# Side-chain swaps in a minibinder against Soj

The target is the sporulation initiation inhibitor protein Soj from Gammaproteobacteria.

Target sequence: MERKRKELQAQQSREIQTLKQTVAALCSSAVGVDRRVNRLERQGRDLEERQENIEQSNLQGDPPYSDAISMVRAGAGPDELIQELGISRDAADLIIMIHGAKREDA

Starting binder: SSEEAVEELKRDAESFADWLASSGMSKAELREEMREYIKQVVEMQDELGLTEEDEDEVDISLVKPFLSVLNQ

All structures here are computed, and every effect on binding is a prediction drawn from them, not a measurement.

## Candidate 1: E29Q, K39E, N71S

Swapping in E29Q, K39E and N71S leaves predicted binding about level. Binder position 29 has no stable partner before or after, E39 only grazes target A101, and S71 gives up a faint touch on target D90. The pose shifts, bringing binder L70 against D90. These positions appear peripheral, and the starting design remains the incumbent.

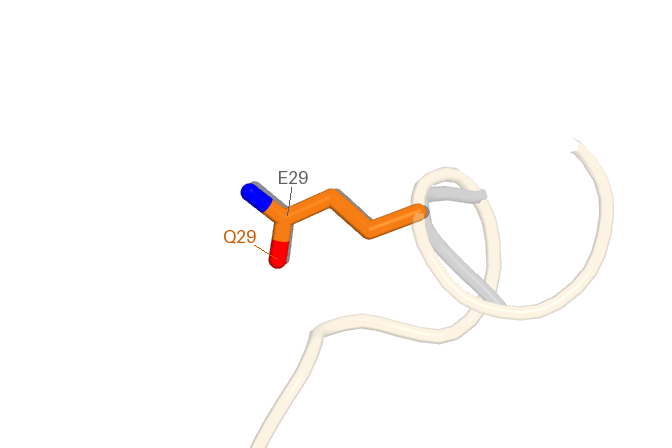
E29Q, with the old binder overlaid on the new pose, the old side chain gray and the new orange; target residues, blue in other close-ups, are too distant to appear. In every panel, a dashed line is a polar contact in that particular model; the text counts only contacts that most of the models share.

## Candidate 2: L62M, K64E

L62M and K64E give a predicted gain. M62 rests on target I98, as the leucine did. K64 had no lasting contact, whereas E64 lies against target Y65 and hydrogen-bonds to it. The binder also shifts, placing its M44 against target K20. A carboxylate is a good acceptor for a tyrosine hydroxyl, which may explain the gain, though neither swap is tested alone. Both enter the incumbent.

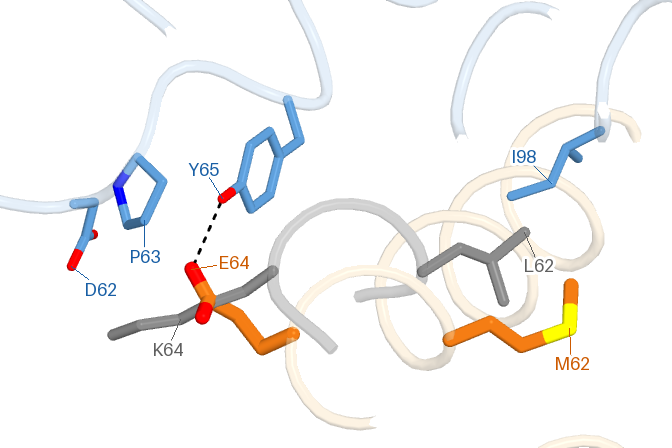
K64E and L62M with target D62, P63, Y65 and I98.

## Candidate 3: S15E, E43R, N71A

A large predicted loss follows S15E, E43R and N71A, and the incumbent stands. Beforehand, S15 has no stable partner, while E43 and N71 only brush target K20 and D90, respectively. The candidate cannot be placed reliably, so its contacts are unknown. Arginine near K20 could be repelled in this pose, but such faint contacts explain little.

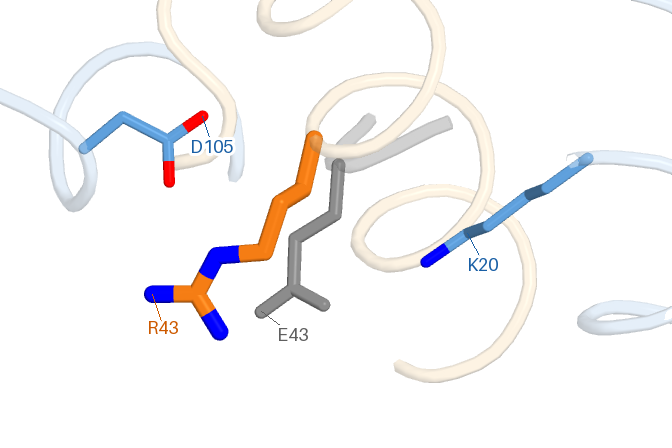
E43R overlaid on the incumbent's pose, with target K20 and D105.

## Candidate 4: K39H, Q45M, V63I

K39H, Q45M and V63I produce a predicted loss and are dropped. H39 settles on target A101, I63 reaches target I95 as well as Y65, and binder D56 gains a salt bridge to target K102 as the pose moves. However, methionine cannot keep the hydrogen bond that Q45 made to K102. That may outweigh the added contacts here, although the three effects cannot be separated.

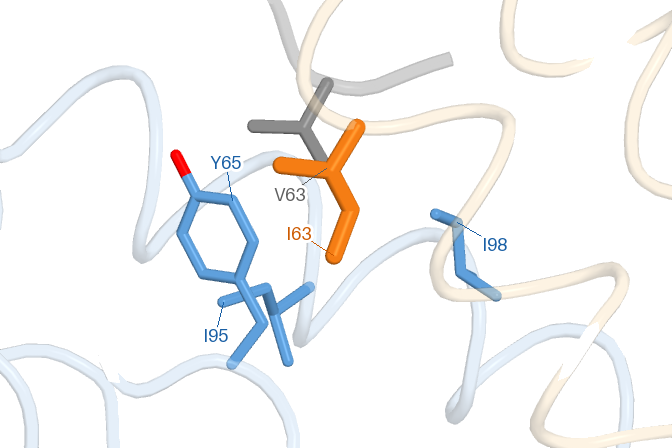
V63I with target Y65, I95 and I98.

## Candidate 5: E29Y, E52D, E64Y

With E29Y, E52D and E64Y, the result is a predicted loss. Y29 finds no steady partner. D52, one methylene shorter than glutamate, loses the salt bridge to target R73, and Y64 still touches target Y65 but without the hydrogen bond. In the shifted pose, binder I60 also leaves target S66 and I69. Loosening along the binder's third helix is a plausible cause, and the incumbent is unchanged.

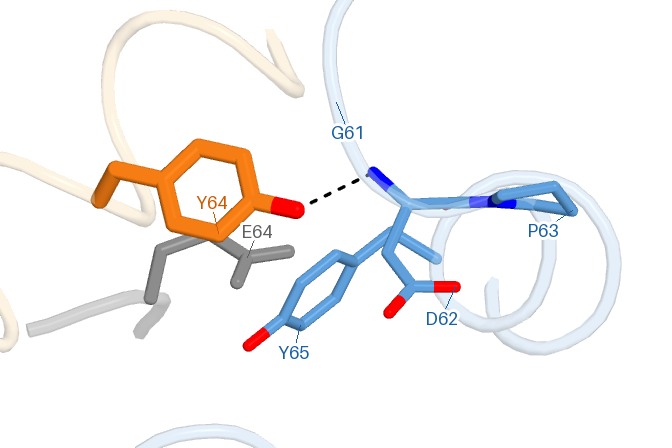
E64Y with target G61, D62, P63 and Y65.

## Candidate 6: S22A, E43R

The pair S22A and E43R brings a large predicted loss and is discarded. S22 has no regular contact in the incumbent, E43 lightly touches target K20, and the candidate has no dependable pose. Sharing E43R with candidate 3 suggests that this incumbent tolerates the charge reversal poorly, though other swaps accompany it both times.

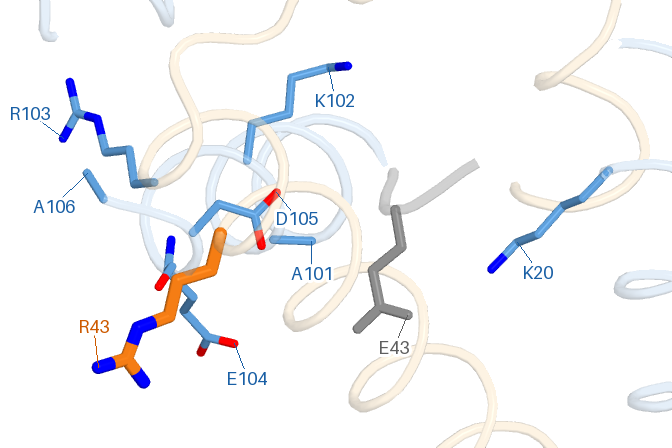
E43R overlaid on the incumbent's pose, with target K20 and A101 through A106.

## Candidate 7: D12N, R35A

D12N and R35A register a predicted loss, so neither is kept. Position 12, previously free, now meets target L19, and A35 sits against target M97, which the arginine only skimmed. The binder's N-terminal end also picks up target V23 and L26. These added contacts do not explain the loss.

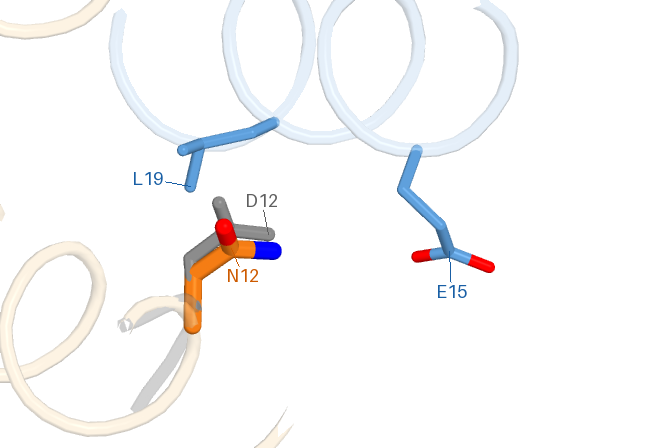
D12N with target E15 and L19, the old binder overlaid on the new pose.

## Candidate 8: Y37I, I60Y

Y37I with I60Y causes a large predicted loss. In the incumbent, Y37 only grazes target Q12 and I16, but I60 nestles among target Y65, S66 and I69. No trustworthy pose emerges after the swaps. Tyrosine may be too bulky for the isoleucine's site, although Y37I could contribute. Both are rejected.

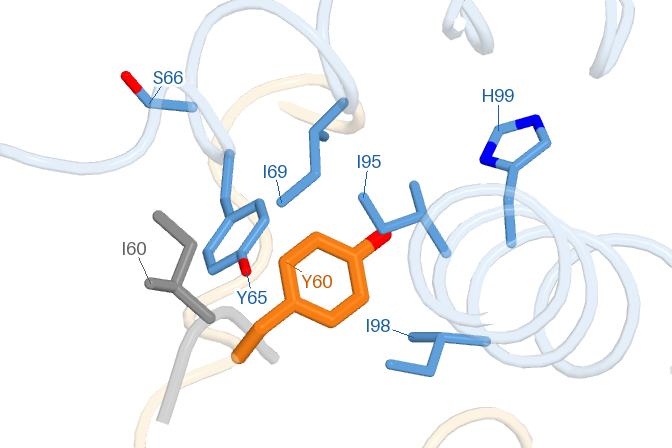
I60Y overlaid on the incumbent's pose, with target Y65, S66, I69, I95, I98 and H99.

## Candidate 9: M44K, E55Y

For M44K and E55Y, the predicted loss is large, and the incumbent stays. M44 had lain against target L19 and K20, and E55 had formed a salt bridge with target K102. The new binding geometry is uncertain. Tyrosine cannot supply the charge that paired with K102, and lysine beside K20 could add repulsion.

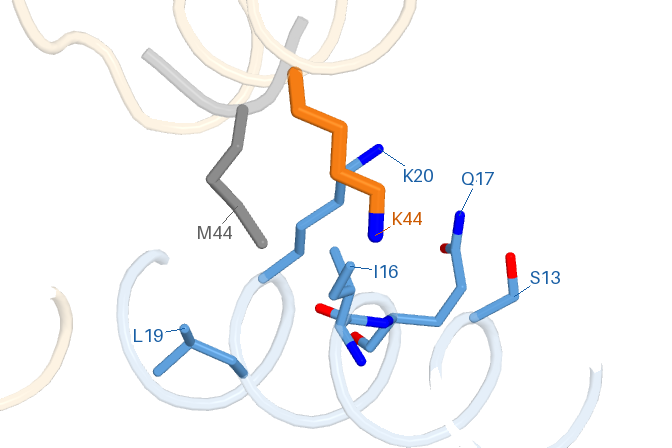
M44K overlaid on the incumbent's pose, with target S13, I16, Q17, L19 and K20.

## Candidate 10: E33A, R35K, E47D

E33A, R35K and E47D lead to a predicted loss and are set aside. A33 loses a marginal touch on target Q9, K35 lies closer against target M97 than arginine did, and position 47 remains without a partner. The pose shifts, and binder V63 reaches target I95. Nothing in these contacts clearly accounts for the outcome.

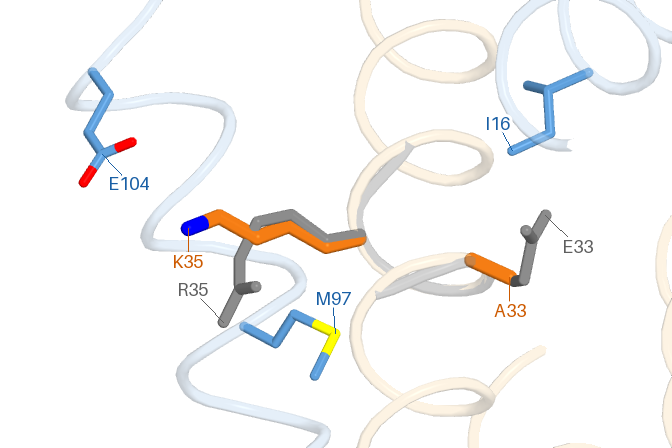
E33A and R35K with target I16, M97 and E104, the old binder overlaid on the new pose.

## Candidate 11: K27R, L67A

K27R and L67A yield a predicted gain. R27 forms a salt bridge with target D90, which the lysine scarcely reached. A67 keeps target D90 and A91 but releases L94. Meanwhile, binder V63 adds target A91 and I95, and binder L70 meets D90, although binder R31 loses its bridge to that residue. The smaller alanine may let the third helix settle closer while arginine secures the acid. Both swaps are carried forward, with their separate contributions unknown.

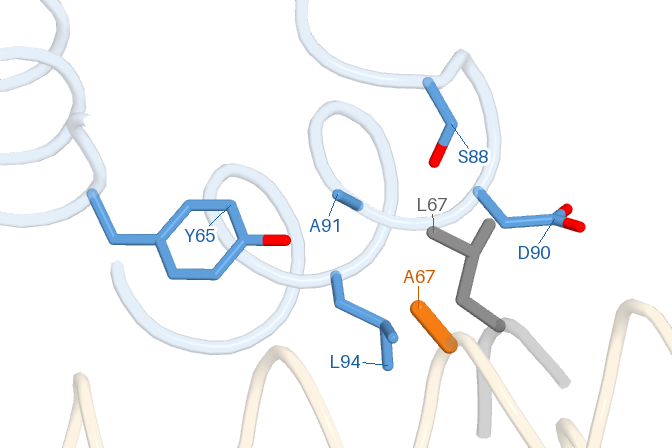
L67A with target Y65, S88, D90, A91 and L94.

## Candidate 12: S1Y, D12Y, D56T

S1Y, D12Y and D56T amount to a large predicted loss and are not retained. Y1 stays free, while Y12 extends from target L19 to T18 and T22, hydrogen-bonding to the latter. T56 trades the aspartate's salt bridge with target R73 for a hydrogen bond and leaves target I69. As the pose moves, binder E64 loses its hydrogen bond to target Y65. Extra contact with the target's N-terminal region apparently cannot offset a weaker hold around R73.

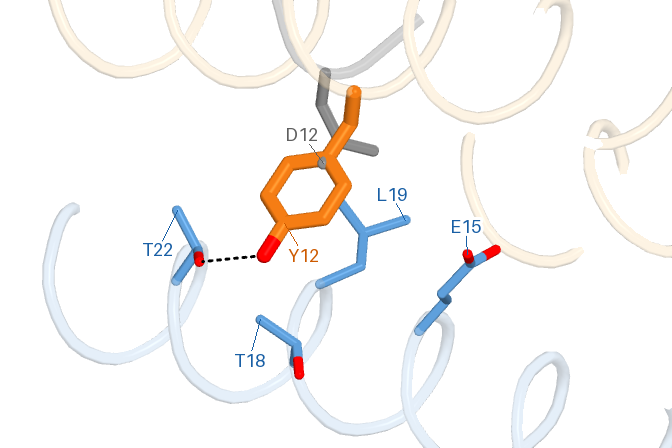
D12Y with target E15, T18, L19 and T22.

## Candidate 13: M44K, E53H, S61A

A predicted gain comes with M44K, E53H and S61A, and all three join the incumbent. K44 gives up the methionine's contacts with target L19 and K20, and positions 53 and 61 have no stable partners either way. The pose shifts, and the binder's first helix sheds contacts with target Q12 and L19. This does not explain the gain, but it suggests that those contacts are dispensable. Since M44K is tolerated here, E55Y becomes the likelier problem in candidate 9.

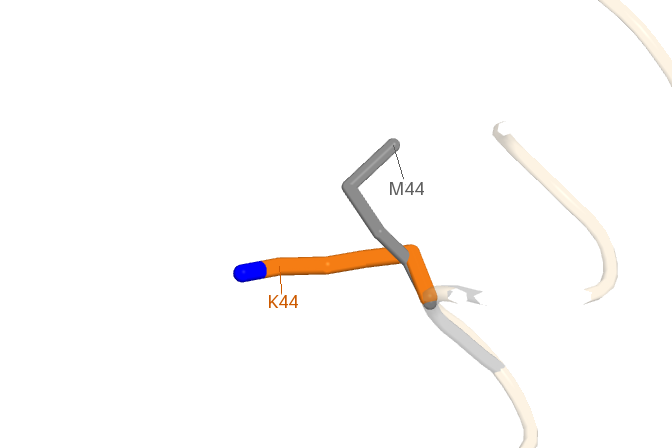
M44K, with the old binder overlaid on the new pose and no target residue near enough to show.

## Candidate 14: M34R, I60M

Combining M34R and I60M gives a large predicted loss, leaving the incumbent in place. M34 had lightly touched target L94 and M97, and I60 had fitted against target Y65, S66 and I69. The candidate has no reliable pose. Arginine may put charge beside a hydrophobic patch, and flexible methionine may fit less well than branched isoleucine.

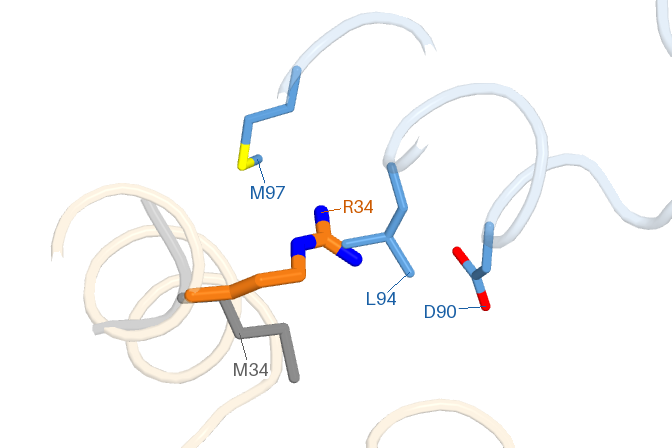
M34R overlaid on the incumbent's pose, with target D90, L94 and M97.

## Candidate 15: E7A, E43R, P65H

E7A, E43R and P65H deliver a predicted gain and are adopted. Positions 7 and 65 have no steady target contact, and R43 grazes target D105 just as glutamate did. Binder Q45 and E64 lose their hydrogen bonds, though E64 now leans on target Y65, so the contacts offer no clear explanation. Position 43 now neighbors acidic D105, whereas it lay near basic K20 before candidates 3 and 6, which may be why arginine is acceptable here. Replacing proline could also steady the third helix.

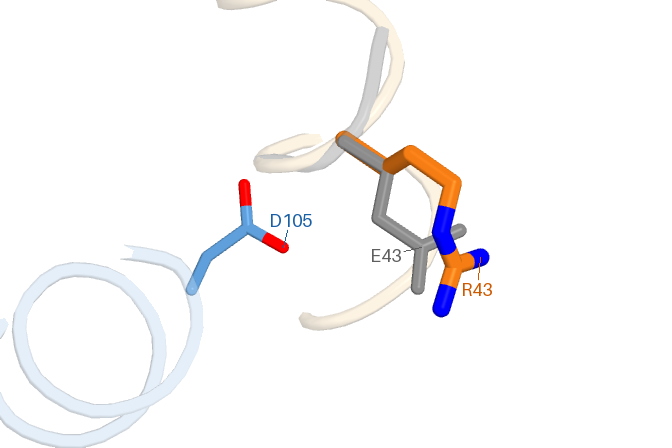
E43R with target D105.

## Candidate 16: D46L, V63S

D46L and V63S result in a large predicted loss, and neither is kept. D46 had sat near the like-charged target D105, while V63 had contacted target Y65, A91 and I95. The candidate cannot be positioned with confidence. Any relief of repulsion is probably outweighed by placing a small, polar serine on that hydrophobic patch.

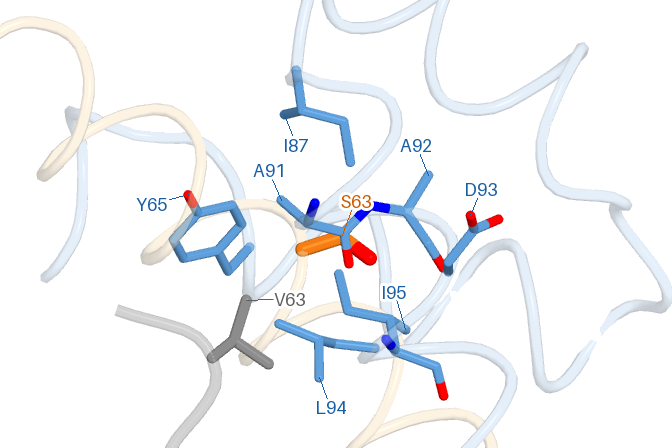
V63S overlaid on the incumbent's pose, with target residues including Y65, A91, L94 and I95.

## The final design and what the target favors

The best design is candidate 15, a large predicted gain over the start with a confidently modelled interface. It carries E7A, K27R, E43R, M44K, E53H, S61A, L62M, K64E, P65H and L67A.

Final binder: SSEEAVAELKRDAESFADWLASSGMSRAELREEMREYIKQVVRKQDELGLTEHDEDEVDIAMVEHFASVLNQ

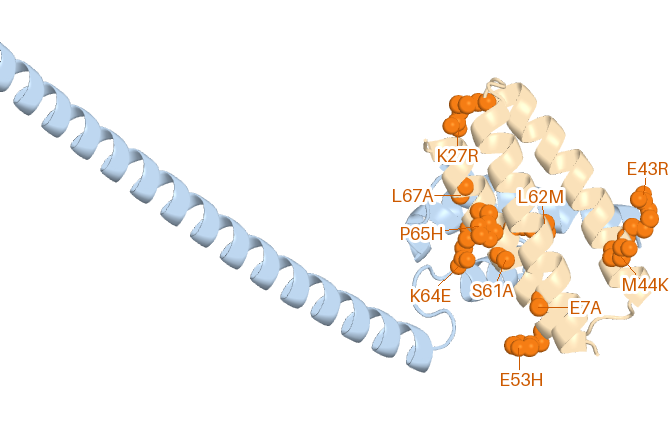
The final complex, with the target pale blue, the binder pale orange and side chains changed from the start as orange spheres.

The predictions favor a nonpolar face on the binder's second and third helices. Binder I38, V42, M62 and F66 cover target L94, M97, I98 and A101. Branched I60 and V63 flank target Y65, and a small A67 suits target A91.

Around that face, they favor complementary charges: binder E52 and D56 for target R73, E55 and D59 for target K102, and R27 and R31 for target D90 and D93. Glutamate at binder position 64 suits target Y65.

They argue against shortening the acid at binder position 52, neutralizing 55 or 56, replacing I60 with tyrosine or methionine, charging 34 or making 63 polar, although each warning comes from combined swaps. Extra contact with the target's N-terminal region is no reliable route to a predicted gain.